# A nanobody against a DUF402 domain-containing protein

The nanobody covers a stretch of helices and loops on its target, a DUF402 domain-containing protein from Eubacteriales, where nonpolar side chains lie among polar and charged ones. All structures and binding effects described here are computed, not measured in a laboratory.

Target sequence: MISMSSNGNIKLWTAQSKIVVDTIESKGIYHVKREFILNKYREISKLFLEPYDWFVGRASKIITPPPGAEYAIWMYANPGMISNYGPGDYIIEAEVPRDNVLMLDEGKWLRILNLSYIPLDSKDEERFKNSIREYGLTHDSQAYTSNFYPALKREITRSWDRLFDDSIKLSEFRMGALWELKREWIKEISEPK

Starting nanobody: QVQLVESGGGLVQAGGSLRLSCAASGRTISDYIVGWFRQAPGKEREIVGAIRAISDETYYADSVRGRVTISRDYAQNTVYLQMNSLKPEDTAVYYCAAAPAFIPLSDPSSLLYNYWGQGTQVTVSS

This is the structural model for those sequences.
Amino acid sequence: MISMSSNGNIKLWTAQSKIVVDTIESKGIYHVKREFILNKYREISKLFLEPYDWFVGRASKIITPPPGAEYAIWMYANPGMISNYGPGDYIIEAEVPRDNVLMLDEGKWLRILNLSYIPLDSKDEERFKNSIREYGLTHDSQAYTSNFYPALKREITRSWDRLFDDSIKLSEFRMGALWELKREWIKEISEPK
Amino acid sequence: QVQLVESGGGLVQAGGSLRLSCAASGRTISDYIVGWFRQAPGKEREIVGAIRAISDETYYADSVRGRVTISRDYAQNTVYLQMNSLKPEDTAVYYCAAAPAFIPLSDPSSLLYNYWGQGTQVTVSS
Repeated sequence: MISMSSNGNIKLWTAQSKIVVDTIESKGIYHVKREFILNKYREISKLFLEPYDWFVGRASKIITPPPGAEYAIWMYANPGMISNYGPGDYIIEAEVPRDNVLMLDEGKWLRILNLSYIPLDSKDEERFKNSIREYGLTHDSQAYTSNFYPALKREITRSWDRLFDDSIKLSEFRMGALWELKREWIKEISEPK
Repeated sequence: QVQLVESGGGLVQAGGSLRLSCAASGRTISDYIVGWFRQAPGKEREIVGAIRAISDETYYADSVRGRVTISRDYAQNTVYLQMNSLKPEDTAVYYCAAAPAFIPLSDPSSLLYNYWGQGTQVTVSS
């Protein structure tokens, strides 16, 4: 469900660290930088950067990133569904112009973040789960992270293009991907309950 | 998305036992590592242990080794932290958190966990 402000902007929420909040307050704008991801994930950064780099390559052809934007900021369309925060984070409520956000199926994005297959439908999902099982694996990400299953990894990665195919639906919930978060879009910054 | 809710905290006497629950919704826990963390007043958050739900593989921090057990229940989509022989220094807010299943289980860094519960207070009296 997408919530709209009175002027047609899209209402979105995100949980962010104090560092991000401070950056917005001091600089007026926040951009995700590659170094933030490297510092956060260190030796396993590659496993997160591969889906992020994939997304940037596809999404940049839809909405051109402004200078300084290297990765997307992901925001929720429903504040009750925010779960990607830790202790000490803040909840940012924003109203974002429609032209500055790409609204995507949350279920599909979560599959990508878990290095997993996006099925066409329930029959295709069962088919792919059987393929994983036949290789002696229990989870899609085992195929993705191993050098021994290149055909499965390729099938998984190719399925991610379905993120942009609105005829394929995996969940009722949408997320917004933005290249930047501007202070003038922010309506409220609060602590999580 | 994954939503996590802790329960089972409370007041317990030293030497006692307590079981915490982490109920997950939105996604199956089989897609995740579920970690238990704690934070005492004035201290940094520290890992207690973690479970890779799909394989039942567990990890325990040295500070609690031998006194805690992490388990899961797929039917309830819930992860448990059983704590025994509790000490006053175990007093803290306890959090469950989730990370993608591919994360190394032995890594203690809370930064690798992207989904967090709101916490439950455990108080151990002497």

Residues are numbered sequentially along each chain, without an antibody numbering scheme. Each mutant is compared with the baseline, the best design so far.

## The surface around target Phe48 and Asn114

What happens when binder phenylalanine 102 is changed to tryptophan? Predicted affinity falls. In CDR3, Phe102 nestles against target Leu47, Phe48, Asn114, Leu115 and Ser141. The mutant cannot be placed reliably, which suggests that this largely nonpolar site has little room for a bigger ring.

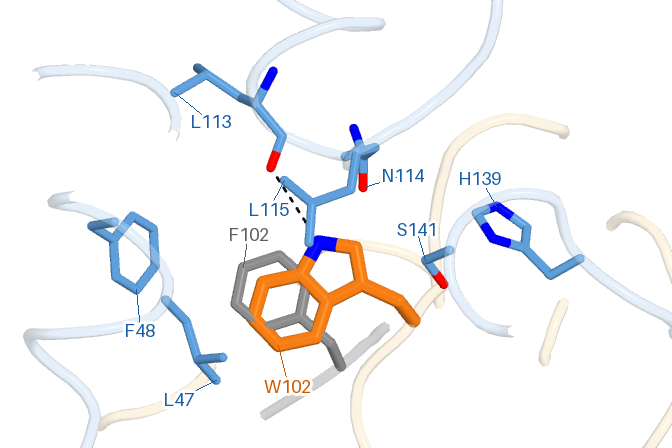
Binder phenylalanine 102 (gray) to tryptophan (orange), with target residues in blue, including Leu47, Phe48 and Leu115. In every panel, a dashed line is a polar contact in that particular model; the text follows the consensus of the predictions, so the two can differ.

How does binder tyrosine 32 to phenylalanine fare in CDR1? It scores below the baseline. Tyr32 only grazes target Asn114, yet without its hydroxyl the binding position becomes uncertain. So faint a contact does not explain the loss.

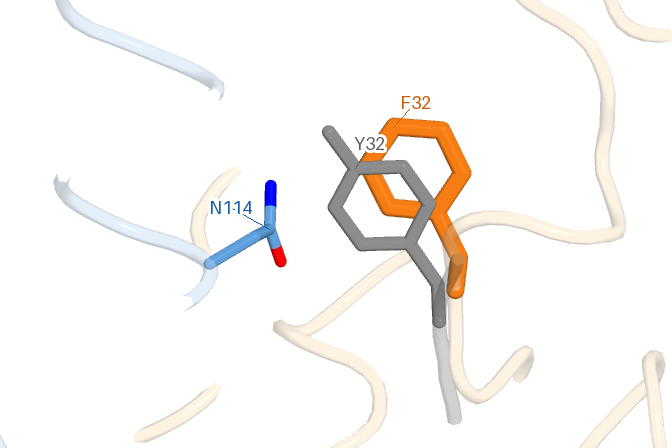
Binder tyrosine 32 to phenylalanine, beside target Asn114.

What about binder leucine 112 to phenylalanine in CDR3? The substitution is predicted to be neutral and is not kept. Leucine rests against target Ile44, and phenylalanine reaches Tyr41 as well. Extra contact does not necessarily bring a gain.

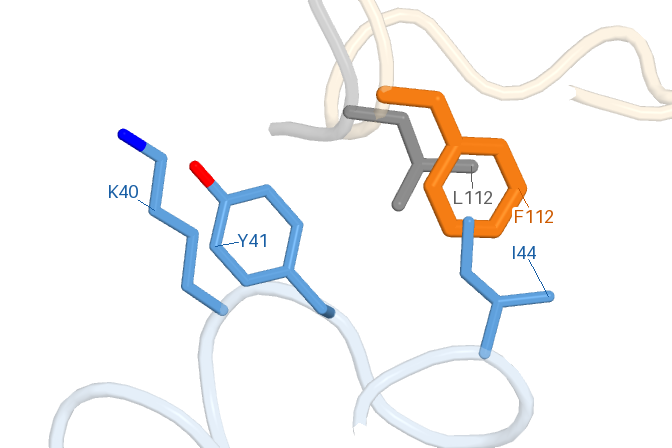
Binder leucine 112 to phenylalanine, with target Lys40, Tyr41 and Ile44.

## The later residues of CDR3

What follows from binder tyrosine 115 to valine? The mutant ranks worse. Tyr115 lies against target Ser83, whereas the valine mutant has no dependable placement. A short, branched side chain probably cannot replace the ring's flat surface.

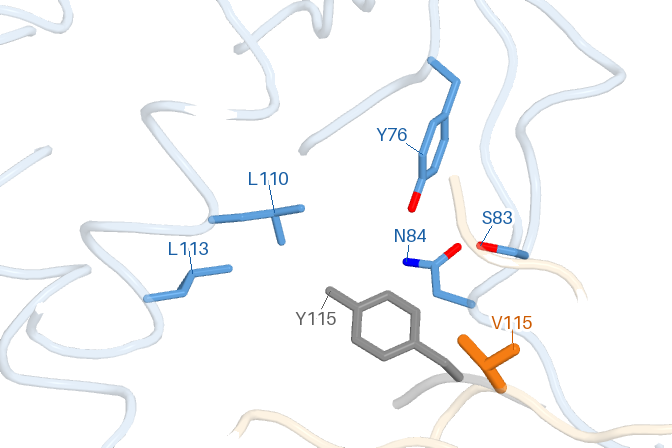
Binder tyrosine 115 to valine, near target Tyr76, Ser83 and Asn84.

And binder tyrosine 115 to threonine? Predicted affinity falls here too, with the complex again uncertain. Threonine offers a hydroxyl but has valine's shape, so polarity alone seems unable to stand in for tyrosine against target Ser83.

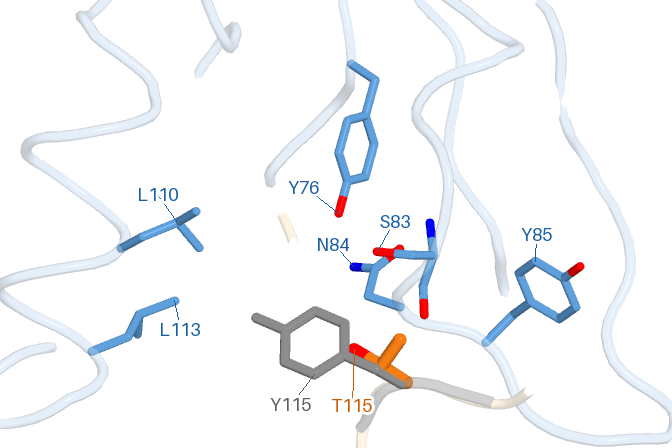
Binder tyrosine 115 to threonine, overlaid on the baseline pose near target Ser83, Asn84 and Tyr85.

What does binder leucine 111 to arginine do? It is predicted to be beneficial and becomes the baseline. Leucine merely brushes target Lys40 and Tyr41. Arginine hydrogen bonds to the Lys40 backbone and lies along target Arg42, apparently gaining enough to offset the like charges. Elsewhere, binder Tyr32 gains a hydrogen bond to target Asn114 and binder Arg27 meets target Arg111, while binder Pro104 leaves target Ile44.

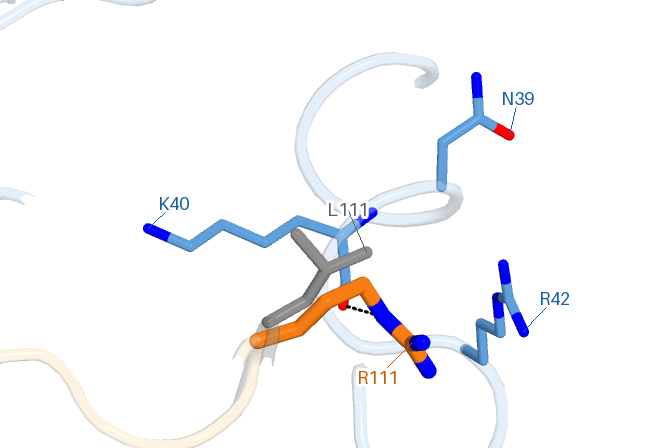
Binder leucine 111 to arginine, with target Asn39, Lys40 and Arg42.

## The loops facing target Leu113 and Asn114

How does binder phenylalanine 102 to tyrosine compare? It scores far below the baseline. The snug fit among target Leu47, Phe48 and Leu115 gives way to an unresolved placement. As with tryptophan, the site may resist extra bulk, and a buried hydroxyl would also need a partner.

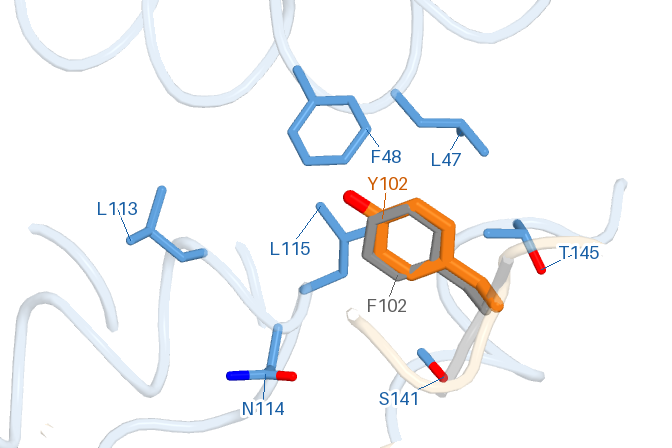
Binder phenylalanine 102 to tyrosine, overlaid on the baseline pose among target Leu47, Phe48, Leu115 and Ser141.

What is the effect of binder tyrosine 32 to tryptophan? Predicted affinity falls sharply. Tyr32 now both touches and hydrogen bonds to target Asn114, while the mutant has no trustworthy pose. Both replacements here remove the hydroxyl, which may contribute to their losses.

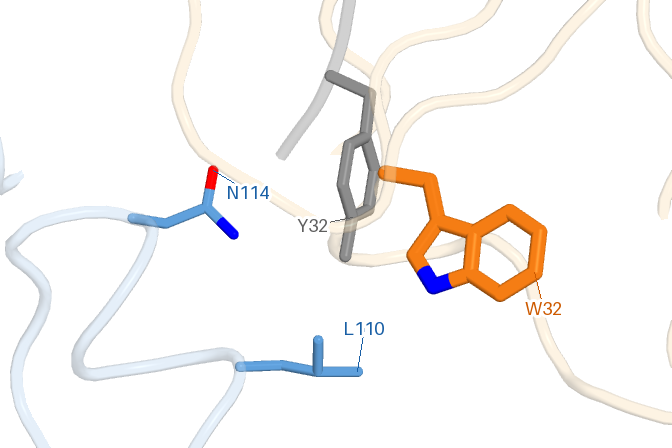
Binder tyrosine 32 to tryptophan, near target Leu110 and Asn114.

Where does binder proline 100 to leucine rank? This CDR3 mutant ranks better and is carried forward. Proline touches target Phe48, and leucine extends to Leu113 and Asn114 too, plausibly filling the nonpolar patch more completely. The backbones of binder Asp31 and Ala101 gain hydrogen bonds to target Asn114, and binder Asn114 pairs backbones with target Tyr85. The recently gained contacts of binder Tyr32 and Arg27, that hydrogen bond and the touch on target Arg111, disappear.

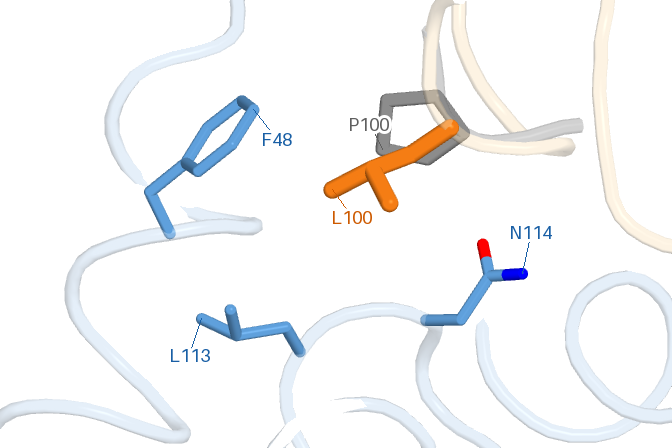
Binder proline 100 to leucine, with target Phe48, Leu113 and Asn114.

## Near target Ser83 and His139

What comes of binder tyrosine 115 to tryptophan? The substitution is predicted to be strongly deleterious. Tyrosine now touches target Ser83 and Asn84, but tryptophan keeps only Ser83, and the nanobody shifts. Binder Gln1 loses its backbone hydrogen bond to target Glu106, binder Arg27 leaves target Leu110, and binder Phe102 leaves target Ser141. With smaller and larger replacements both losing, tyrosine's particular shape seems to matter.

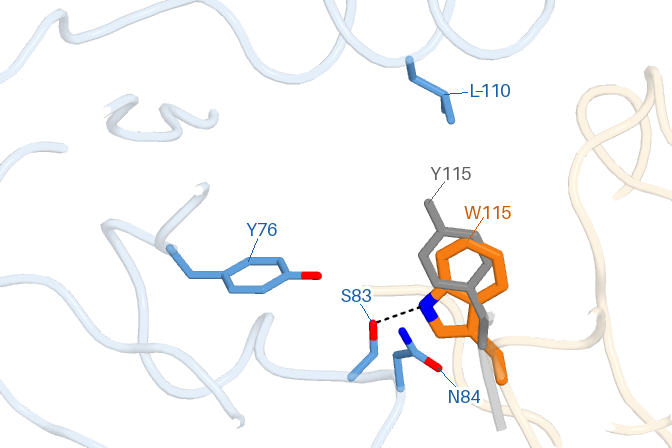
Binder tyrosine 115 to tryptophan, with target Tyr76, Ser83, Asn84 and Leu110.

How about binder serine 30 to arginine in CDR1? It ranks far worse. Serine scarcely reaches target His139, while arginine brings its positive charge near target Lys129, probably causing repulsion. Binder Gln3 and Ile54 lose contact with target Met81 and Thr138, respectively, and binder Trp116 loses a hydrogen bond to the target Tyr85 backbone.

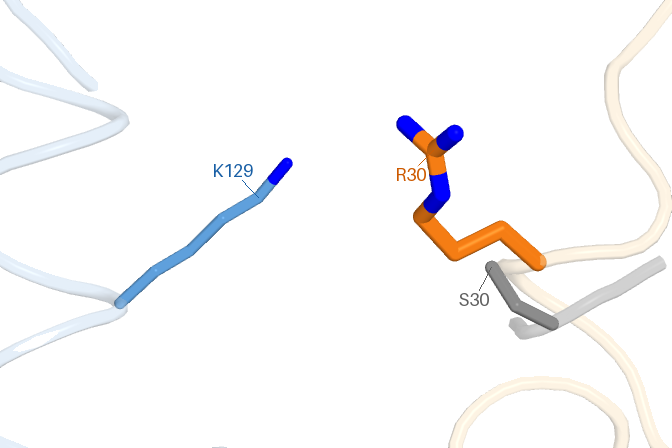
Binder serine 30 to arginine, near target Lys129.

What does binder alanine 101 to proline bring? Predicted affinity falls steeply. In CDR3, Ala101 touches target His139 and hydrogen bonds through its backbone to target Asn114. Proline lacks a backbone NH and restricts the loop's shape, and either could explain why the mutant finds no clear position.

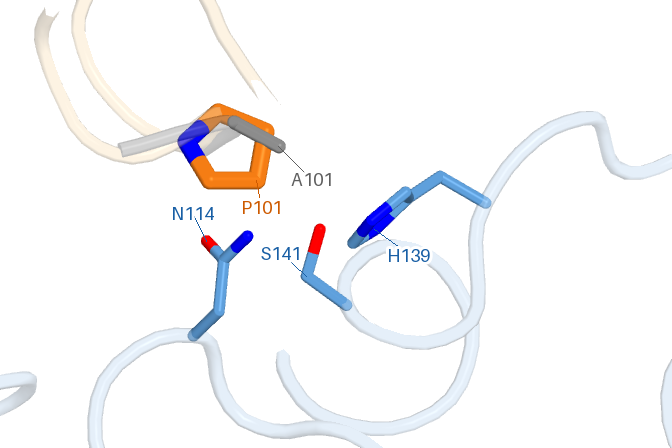
Binder alanine 101 to proline, overlaid on the baseline pose with target Asn114, His139 and Ser141.

And binder asparagine 114 to valine? The mutant scores well below the baseline, and its placement is doubtful. This CDR3 asparagine bonds backbone to backbone with target Tyr85. Valine could in principle do the same, so the contact leaves the result unexplained, though branching might distort the loop.

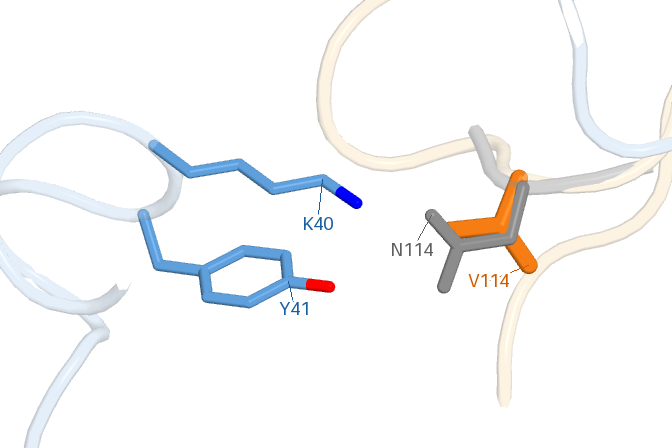
Binder asparagine 114 to valine, with target Lys40 and Tyr41.

## The helices bearing target Phe48 and Leu110

How does binder phenylalanine 102 to tyrosine fare with Leu100 in place? Again it ranks far worse, without a reliable pose. Phe102 still occupies the site between target Leu47, Phe48 and Leu115, which appears no more welcoming to a hydroxyl.

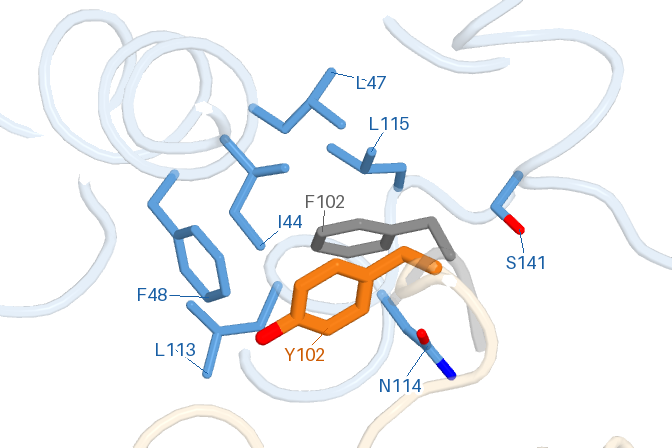
Binder phenylalanine 102 to tyrosine, overlaid on the baseline pose with target Leu47, Phe48, Leu113 and Leu115.

What results from binder arginine 27 to leucine in CDR1? Predicted affinity rises, and the mutant becomes the baseline. Arginine leans on target Leu110, whereas leucine makes no lasting target contact. Removing a positive charge near target Arg111 may help, although the contacts do not settle it. Binder Gln1 trades packing against target Glu106 for Phe173, and binder Asp31 settles against target His139. Binder Asn114 and Trp116 lose their hydrogen bonds to target Tyr85.

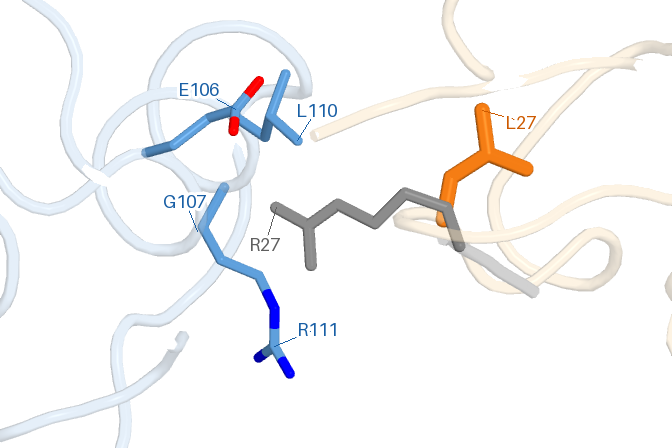
Binder arginine 27 to leucine, near target Glu106, Leu110 and Arg111.

What happens with binder isoleucine 103 to tryptophan in CDR3? It is predicted to be highly deleterious. Isoleucine sits against target Phe48, and the mutant's position is uncertain. The broad indole ring probably crowds this patch.

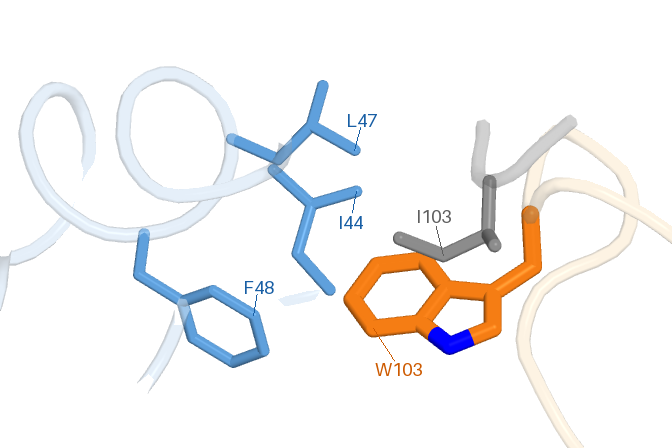
Binder isoleucine 103 to tryptophan, with target Ile44, Leu47 and Phe48.

## The interface as a whole

The best design combines leucine 111 to arginine, proline 100 to leucine and arginine 27 to leucine. It ranks far better than the starting nanobody, and its interface is predicted with confidence.

Final nanobody: QVQLVESGGGLVQAGGSLRLSCAASGLTISDYIVGWFRQAPGKEREIVGAIRAISDETYYADSVRGRVTISRDYAQNTVYLQMNSLKPEDTAVYYCAAALAFIPLSDPSSRLYNYWGQGTQVTVSS

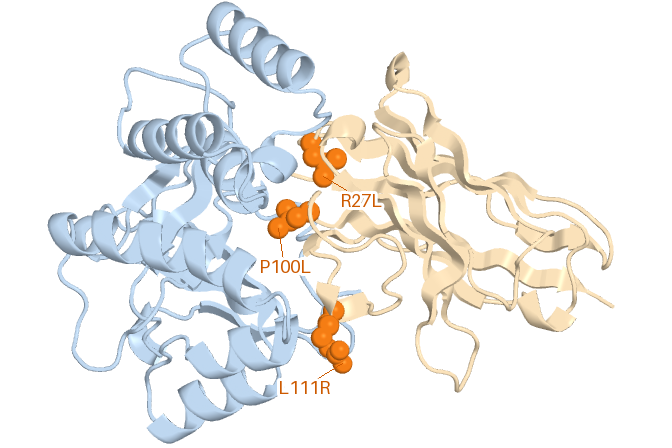
The final complex, with the target pale blue, the binder pale orange and the substituted side chains as orange spheres.

The predictions favor a closely fitted nonpolar core, with binder Leu100, Phe102 and Ile103 around target Phe48 and its neighbors Leu47, Leu113 and Leu115. Hydrogen bonds surround it: the backbones of binder Asp31 and Ala101 engage target Asn114, Asp31 also engages target His139, and the backbones of framework Val2 and Trp116 hold target Ser83.

At the edges, the modelled preferences on the binder are arginine at 111, leucine over arginine at 27, tyrosine at 32 and 115, and asparagine over valine at 114. Position 112 accepts leucine or phenylalanine. The predictions argue against tyrosine or tryptophan at 102, tryptophan at 103, proline at 101, and arginine at 30, where it approaches target Lys129.